# Tuning a minibinder against a Mut7-C RNAse domain-containing protein

The target is a Mut7-C RNAse domain-containing protein from Actinomycetota: MTSSEPCFIADRMLGRLARYLRLMGYDVSYPPSTSDAHLIAMARAEGRVLLTRDHGISLREGPRAGAPVVIEIRSSQILHQLRQLVQEGWVTRFLEPRCPVCNARLKAMEEWEARHLLPPYTLATQESFNFCRSCNCVLWEGSHWKDFRARIAHALNPR

The starting design is a 74-residue minibinder: QKTYKYFFFYFSEENEKEEELFEKVMKIVNGEFDEEEMLRALKELKNEGNDELYRYMKDMYEFKKERAEEEKKQ

This is the structural model for those sequences.
Amino acid sequence: MTSSEPCFIADRMLGRLARYLRLMGYDVSYPPSTSDAHLIAMARAEGRVLLTRDHGISLREGPRAGAPVVIEIRSSQILHQLRQLVQEGWVTRFLEPRCPVCNARLKAMEEWEARHLLPPYTLATQESFNFCRSCNCVLWEGSHWKDFRARIAHALNPR
Amino acid sequence: QKTYKYFFFYFSEENEKEEELFEKVMKIVNGEFDEEEMLRALKELKNEGNDELYRYMKDMYEFKKERAEEEKKQ
Repeated sequence: MTSSEPCFIADRMLGRLARYLRLMGYDVSYPPSTSDAHLIAMARAEGRVLLTRDHGISLREGPRAGAPVVIEIRSSQILHQLRQLVQEGWVTRFLEPRCPVCNARLKAMEEWEARHLLPPYTLATQESFNFCRSCNCVLWEGSHWKDFRARIAHALNPR
Repeated sequence: QKTYKYFFFYFSEENEKEEELFEKVMKIVNGEFDEEEMLRALKELKNEGNDELYRYMKDMYEFKKERAEEEKKQ
């Protein structure tokens, strides 16, 4: 009950980061077309850590009582963004993945369930599949993602 | 009659062009089947040397083409 990972909310410039964090299993809100004030209010109301590239938001929300936790993402490059979150202790492990589109928890899909939904090559080459009930979407990992996951896992456990 | 979407955990370390290609592929695969559109995308992916997206798109193309042909027989 108390071992929850942080929940995030990302500003509009961080859509790619939000997607990758969801695939790593983190709960990330990514609201469309929202003002800075509304974004901050949502972060506070939902207890989410606000991810932003906007230095001005960081300055305004500094040590004020009741302010949400704000992380200013320093780089435009995705690996540097993820590395920052790892190094600062916000991303500590891979969790069960969430849907990159809608943020819902994914369900594992057994091979027999996937057999009639997927192309033969995909079935022959992939070991596991996920399903998002909300999006009616079948998902699986690409090889570049598997390599990325290995690289991040190494960073999370440097030994 | 179930309509399924397909998503592929894809990682692109860097350039916006690879992300644009990925998004284009996802849009085409998850839209209405359009054989010529998919074949053009396959050619673009091959020219760009993106083997992973090319293989994914080719697999989805063959899958959707087979289903479209089966539907015409009904």

Every structure and outcome here is computed, and no binding has been measured.

The site centers on a target strand, N136 to E141, which pairs with binder residues 5 to 9. The following binder loop and first helix meet target helices bearing R16, R19, Y20, L79, W145, F148 and R151. The binder's third helix covers the target's H116 to Y121 and G142 to H144. Each variant is compared with the baseline, the best design so far.

## 1. E52I

Binder E52, in the third helix, lies against target G142 to H144 and hydrogen-bonds to S143 and H144. If we introduce E52I, should we expect the binder to improve?

No, expect a decline. Isoleucine touches only H144. Its hydrocarbon side chain cannot replace the carboxylate's hydrogen bonds, which probably explains the loss. E52 stays.

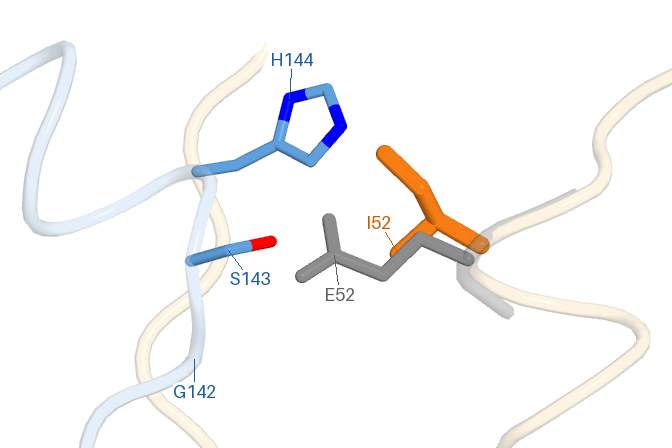
E52I beside target G142, S143 and H144, with the old side chain gray, the new one orange and target residues blue. Only one of the repeated predictions is pictured each time, with dashes for its possible hydrogen bonds; a bond that most other predictions lack is treated as absent in the text.

## 2. E19R

Binder E19, in the first helix, rests against target R16, forms a salt bridge with target R19 and hydrogen-bonds to Y20. Does E19R reduce predicted affinity?

Yes, it reduces it. Those interactions vanish, and the new arginine sits near the target's R16. Trading attraction for repulsion is the likely cost, and the baseline keeps E19.

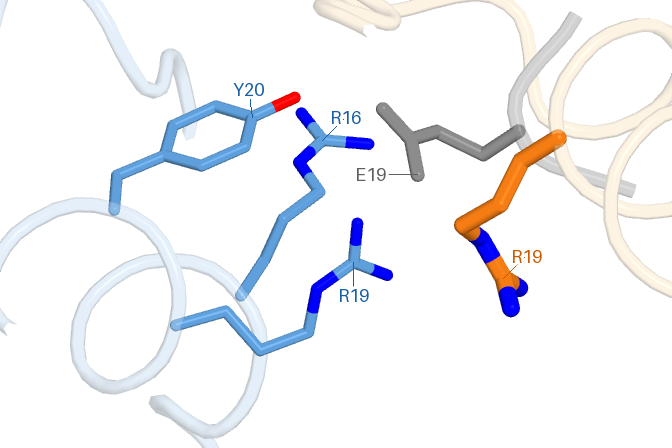
E19R near target R16, R19 and Y20.

## 3. F7Y

On the binder's strand, F7 touches target P100 and L139 while its backbone pairs with V138 and W140. Is the target predicted to be bound less tightly after F7Y?

No, more tightly, and Y7 joins the baseline. Tyrosine keeps the same partners, so the contacts do not explain the gain.

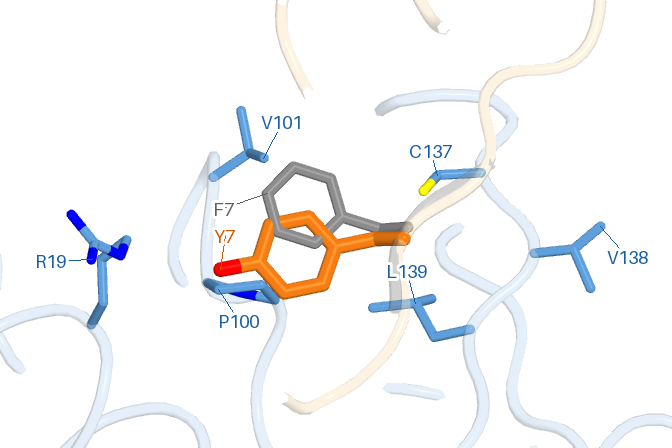
F7Y with target P100, V101, V138 and L139.

## 4. F9I

Binder F9 ends the strand, nestling among target L23, P97, L139, W140, E141 and W145, with backbone bonds to W140 and G142. Does F9I disrupt the modelled association?

No, it promotes it, and I9 is carried forward. Isoleucine keeps the backbone bonds and most neighbors, giving up P97 and, in this model, L139. A compact, beta-branched side chain favors strands and may fit this hollow more easily.

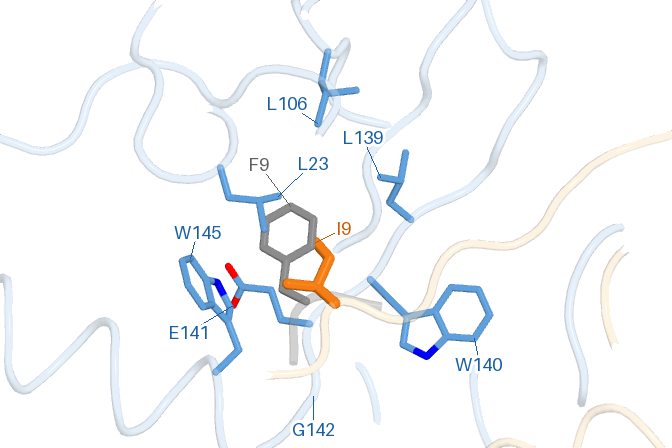
F9I among target L23, L139, W140, E141 and W145.

## 5. Y7S, I9H and R55F

Binder Y7 now covers target P100, V101 and L139, I9 sits by L23 and W145, and R55, in the third helix, leans on Y121. True or false: Y7S, I9H and R55F together strengthen predicted binding.

False; it gets far weaker, and the baseline stands. S7 loses the ring's contacts and the backbone pairing with W140, while F55 leaves Y121. H9 keeps its neighbors but brings a polar ring into largely nonpolar surroundings. Any of these could contribute.

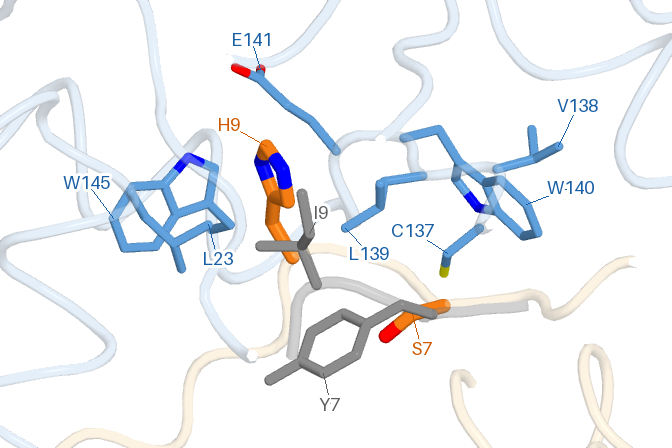
I9H and Y7S with target L23, V138, L139, W140 and W145.

## 6. F8L

Binder F8, on the strand, touches target W140 and G142. Would the F8L variant be expected to bind more weakly than the baseline, or more strongly?

More strongly, most likely, so L8 is adopted. Leucine touches only W140, and binder R67 regains a hydrogen bond to the target's H116 backbone that the starting design had. A smaller side chain may let the binder settle better, though the contacts give no clear reason.

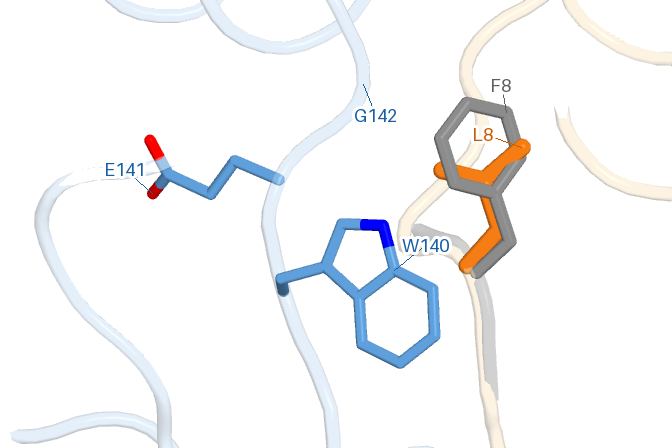
F8L beside target W140, E141 and G142.

## 7. R67I

That same binder R67, late in the third helix, has target H116 as its only partner. If we introduce R67I, should we expect an improvement?

No, expect no meaningful change. Isoleucine makes no lasting contact with the target, which suggests that this peripheral hydrogen bond is worth little. The baseline retains R67.

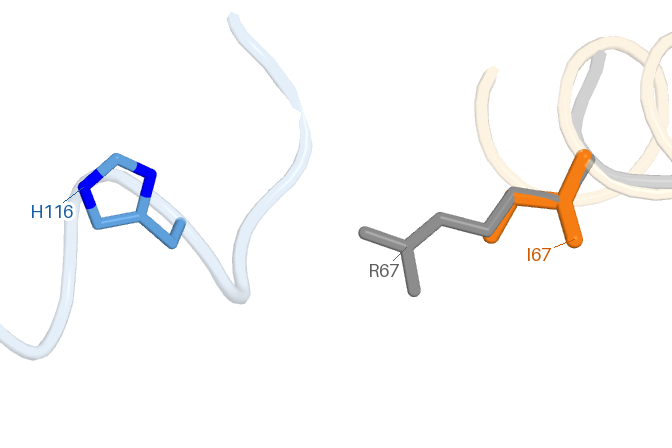
R67I near target H116.

## 8. Y4I

Just before the strand, binder Y4 lies against target L117, F131 and N136. Does Y4I lower predicted affinity?

No, it leaves it about as it is. Isoleucine only grazes those residues and V138. Binder K2 picks up contact with target N136, perhaps compensating, while the R67 bond disappears. Y4 remains.

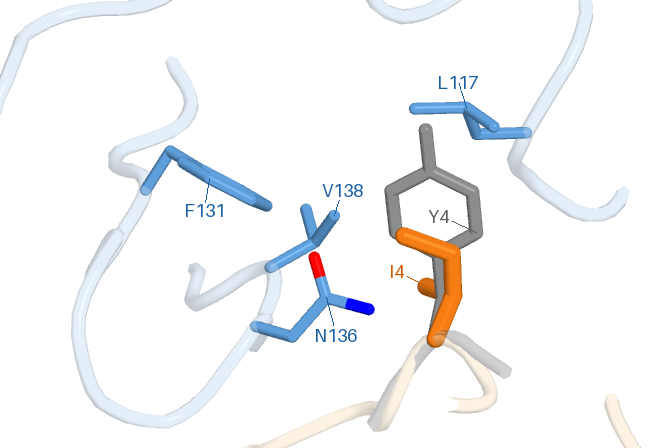
Y4I with target L117, F131, N136 and V138.

## 9. T3G, V25T and M26Q

Binder T3 makes a backbone hydrogen bond to target N136, while V25 and M26, in the first helix, have no regular target partner. Should the target be bound less tightly after T3G, V25T and M26Q?

No, the prediction is tighter binding, and all three enter the baseline. G3 keeps the backbone bond, and T25 and Q26 remain off the interface. The contacts do not explain the gain, and no single mutation can take the credit.

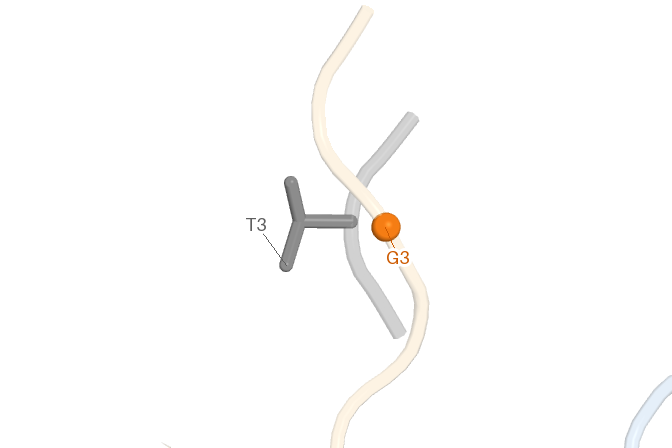
T3G, with no target residue close enough to be drawn.

## 10. E14V

Binder E14, in the loop after the strand, only brushes target R16. Does E14V disrupt the predicted association?

Yes, severely, so E14 is kept. Valine has no consistent target contact, and binder E52 shifts from target H144 toward S143. So light a touch hardly explains so large a drop. Glutamate may supply favorable charge near R16, or valine may distort the loop.

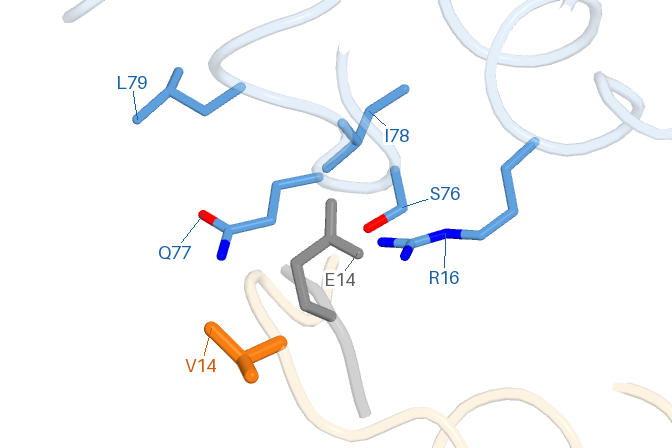
E14V near target R16, I78 and L79.

## 11. F11L

From the same loop, binder F11 reaches into a pocket of target Y20, I78, L79, H144, W145 and F148. True or false: F11L strengthens modelled binding.

False; it is essentially unchanged. Leucine no longer reaches I78 or L79 but still meets the pocket's aromatic residues, which apparently suffices. F11 stays in the baseline.

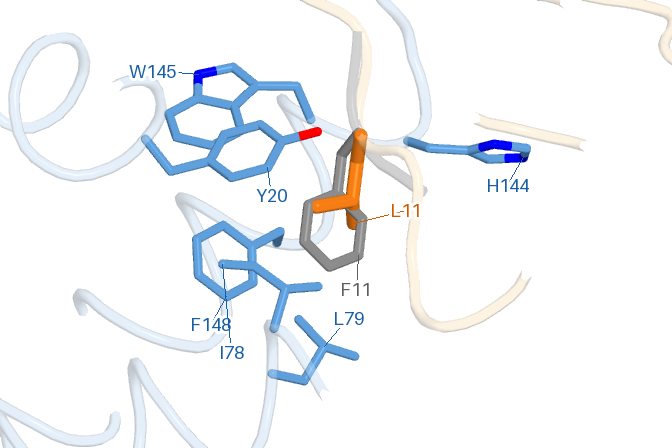
F11L among target Y20, I78, L79, H144, W145 and F148.

## 12. F11I, E14L and R55K

Binder F11 fills that pocket, E14 skims target R16, and R55 rests on Y121. Would a variant with F11I, E14L and R55K be predicted to bind more weakly or more strongly?

Far more weakly, and it is set aside. I11 loses I78, L79 and H144, L14 has no stable partner, and K55 still touches Y121. Making position 14 hydrophobic echoes E14V, but this variant cannot apportion the blame.

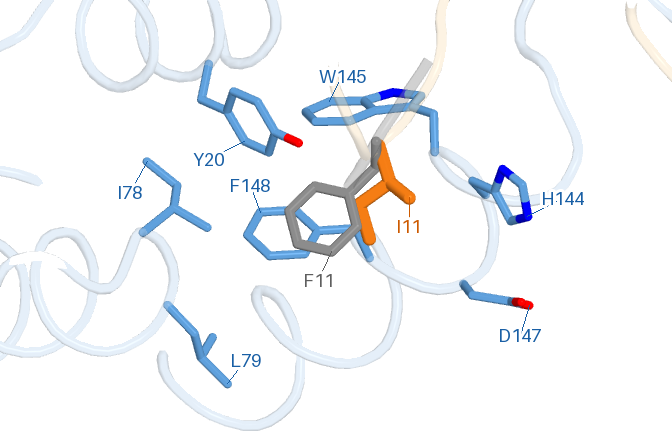
F11I with target Y20, I78, L79, H144, W145 and F148.

## 13. Y7F, E13D and E19I

Binder Y7 covers target P100, V101 and L139. In the binder's loop, E13 touches L79 and forms a salt bridge with R151, while binder E19 now bridges to both target R16 and R19. If we introduce Y7F, E13D and E19I, should we expect an improvement?

No, expect a steep decline, leaving the baseline unchanged. F7 and D13 keep their partners, but I19 loses the salt bridges, even as binder E23 picks up target R19. The lost charge is a plausible cause, though Y7F also undoes an earlier gain.

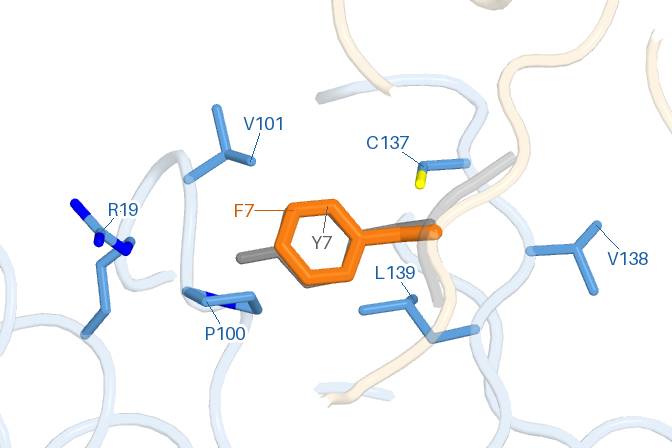
Y7F with target P100, V101, V138 and L139.

## 14. F63L

Binder F63, in the third helix, lies over target L117, L118 and P119. Does F63L reduce the computed affinity?

No, it stays about level. Leucine lets go of L117 but holds L118 and P119, so a smaller nonpolar group seems adequate here. F63 is retained.

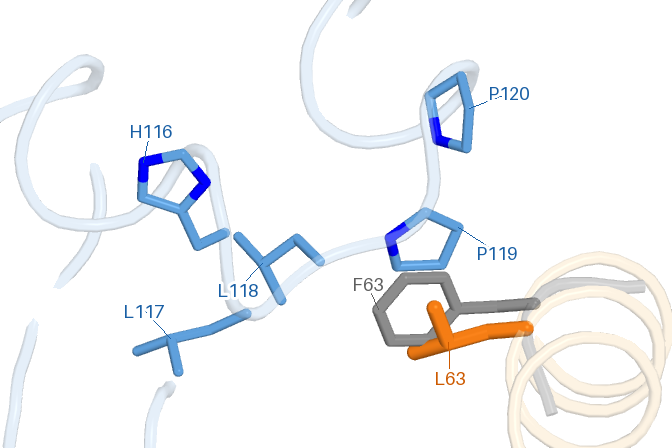
F63L beside target L117, L118 and P119.

## 15. L8I, E13N and Y56N

Binder L8 and the third helix's Y56 both touch target W140, and binder E13 pairs with R151. Is the target expected to be bound less tightly after L8I, E13N and Y56N?

Yes, much less tightly, so none is kept. I8 still meets W140, but N56 does not, and neutral N13 touches L79 without the salt bridge. Both the lost aromatic contact and the lost charge could matter.

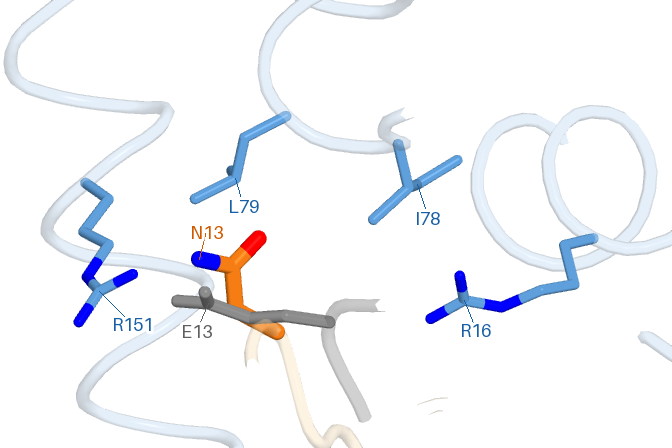
E13N near target R16, I78, L79 and R151.

## 16. R55K

Binder R55 lies against the ring of target Y121. Does R55K, by itself, disrupt the modelled association?

Yes, sharply, and R55 stays. Lysine still touches Y121, but binder D59 gains hydrogen bonds to the target's Y121 and T122 backbone, and binder E52 loses its close fit against H144. Arginine's flat guanidinium group may seat the helix in a way that neither lysine nor phenylalanine can. This mutation could also account for the drop in variant 12.

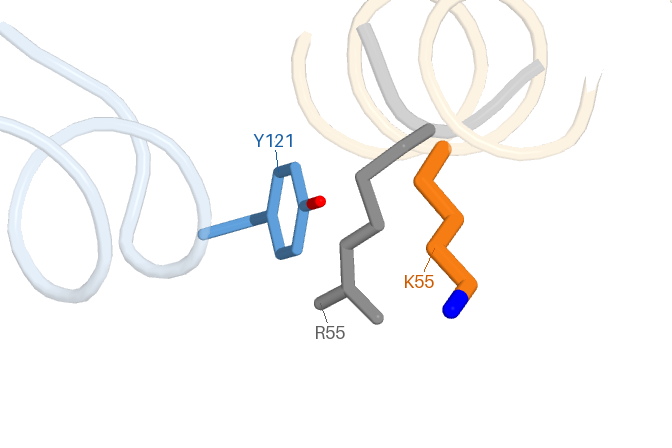
R55K beside target Y121.

## 17. F11Y

Binder F11 is enclosed by target Y20, I78, L79, H144, W145 and F148. True or false: F11Y strengthens predicted binding.

False; it becomes far weaker, and F11 remains. Tyrosine loses I78 and L79, and binder E13 also slips off L79. Leucine at position 11 gave up the same two partners harmlessly, so the likelier problem is fitting a polar hydroxyl into a mostly nonpolar pocket.

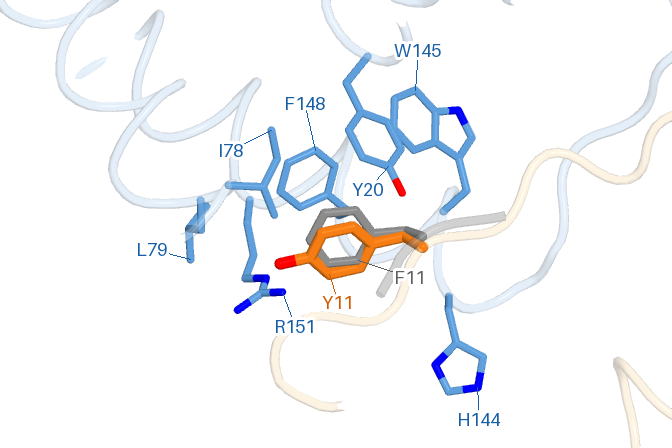
F11Y among target Y20, I78, L79, H144, W145 and F148.

## 18. Y6F, E13K and E19A

On the strand, binder Y6 hydrogen-bonds to the backbone of target L117 and touches L118 and W140. Binder E13 pairs with target R151, and E19 with target R16 and R19. Would Y6F, E13K and E19A together be expected to weaken or strengthen binding?

Weaken it greatly, most likely, so the baseline holds. F6 adds contact with P119 but lacks the hydroxyl for the hydrogen bond. K13 and A19 both lose hold of the target. Losing the salt bridges probably hurts, although the mutations' separate shares are unknown.

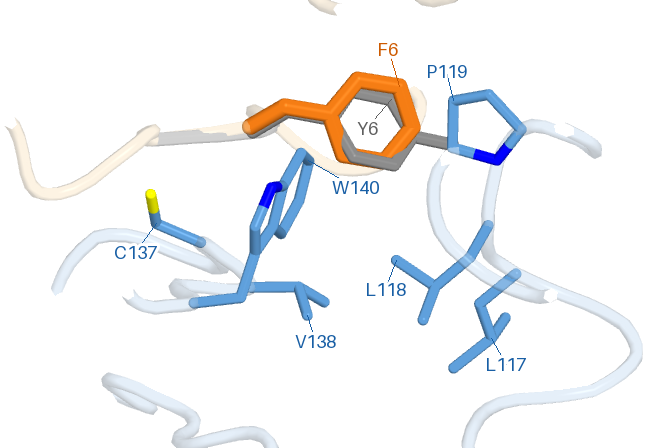
Y6F with target L117, L118, P119 and W140.

## What this target wants

The best design is variant 9, carrying T3G, F7Y, F8L, F9I, V25T and M26Q: QKGYKYYLIYFSEENEKEEELFEKTQKIVNGEFDEEEMLRALKELKNEGNDELYRYMKDMYEFKKERAEEEKKQ

It is predicted to bind far better than the starting design, with a confidently modelled interface.

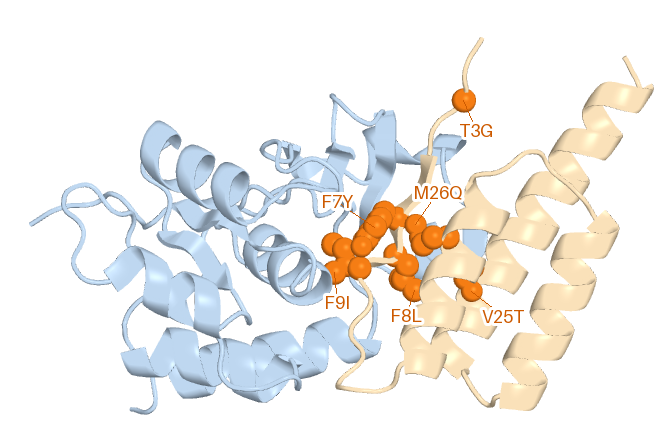
The final complex, with the target pale blue, the binder pale orange and side chains that differ from the start as orange spheres.

The predictions favor a binder strand paired with the target's N136 to G142, carrying tyrosine at 7 and the compact nonpolar leucine and isoleucine at 8 and 9. Binder position 11 does best with phenylalanine or leucine in the pocket by target W145 and F148, and tyrosine there is best avoided.

Around this core, they favor binder glutamates at 14 and 19 near the target's arginines, E52 by target S143 and H144, and arginine specifically at 55 against Y121. Binder Y6, E13 and Y56 also look worth keeping, though they were only changed in combination. Positions 4, 63 and 67 tolerate the aliphatic replacements tried. The models chiefly discourage positive charge facing target R16, hydrophobic replacements for the glutamates at 14, 19 and 52, and lysine in place of R55.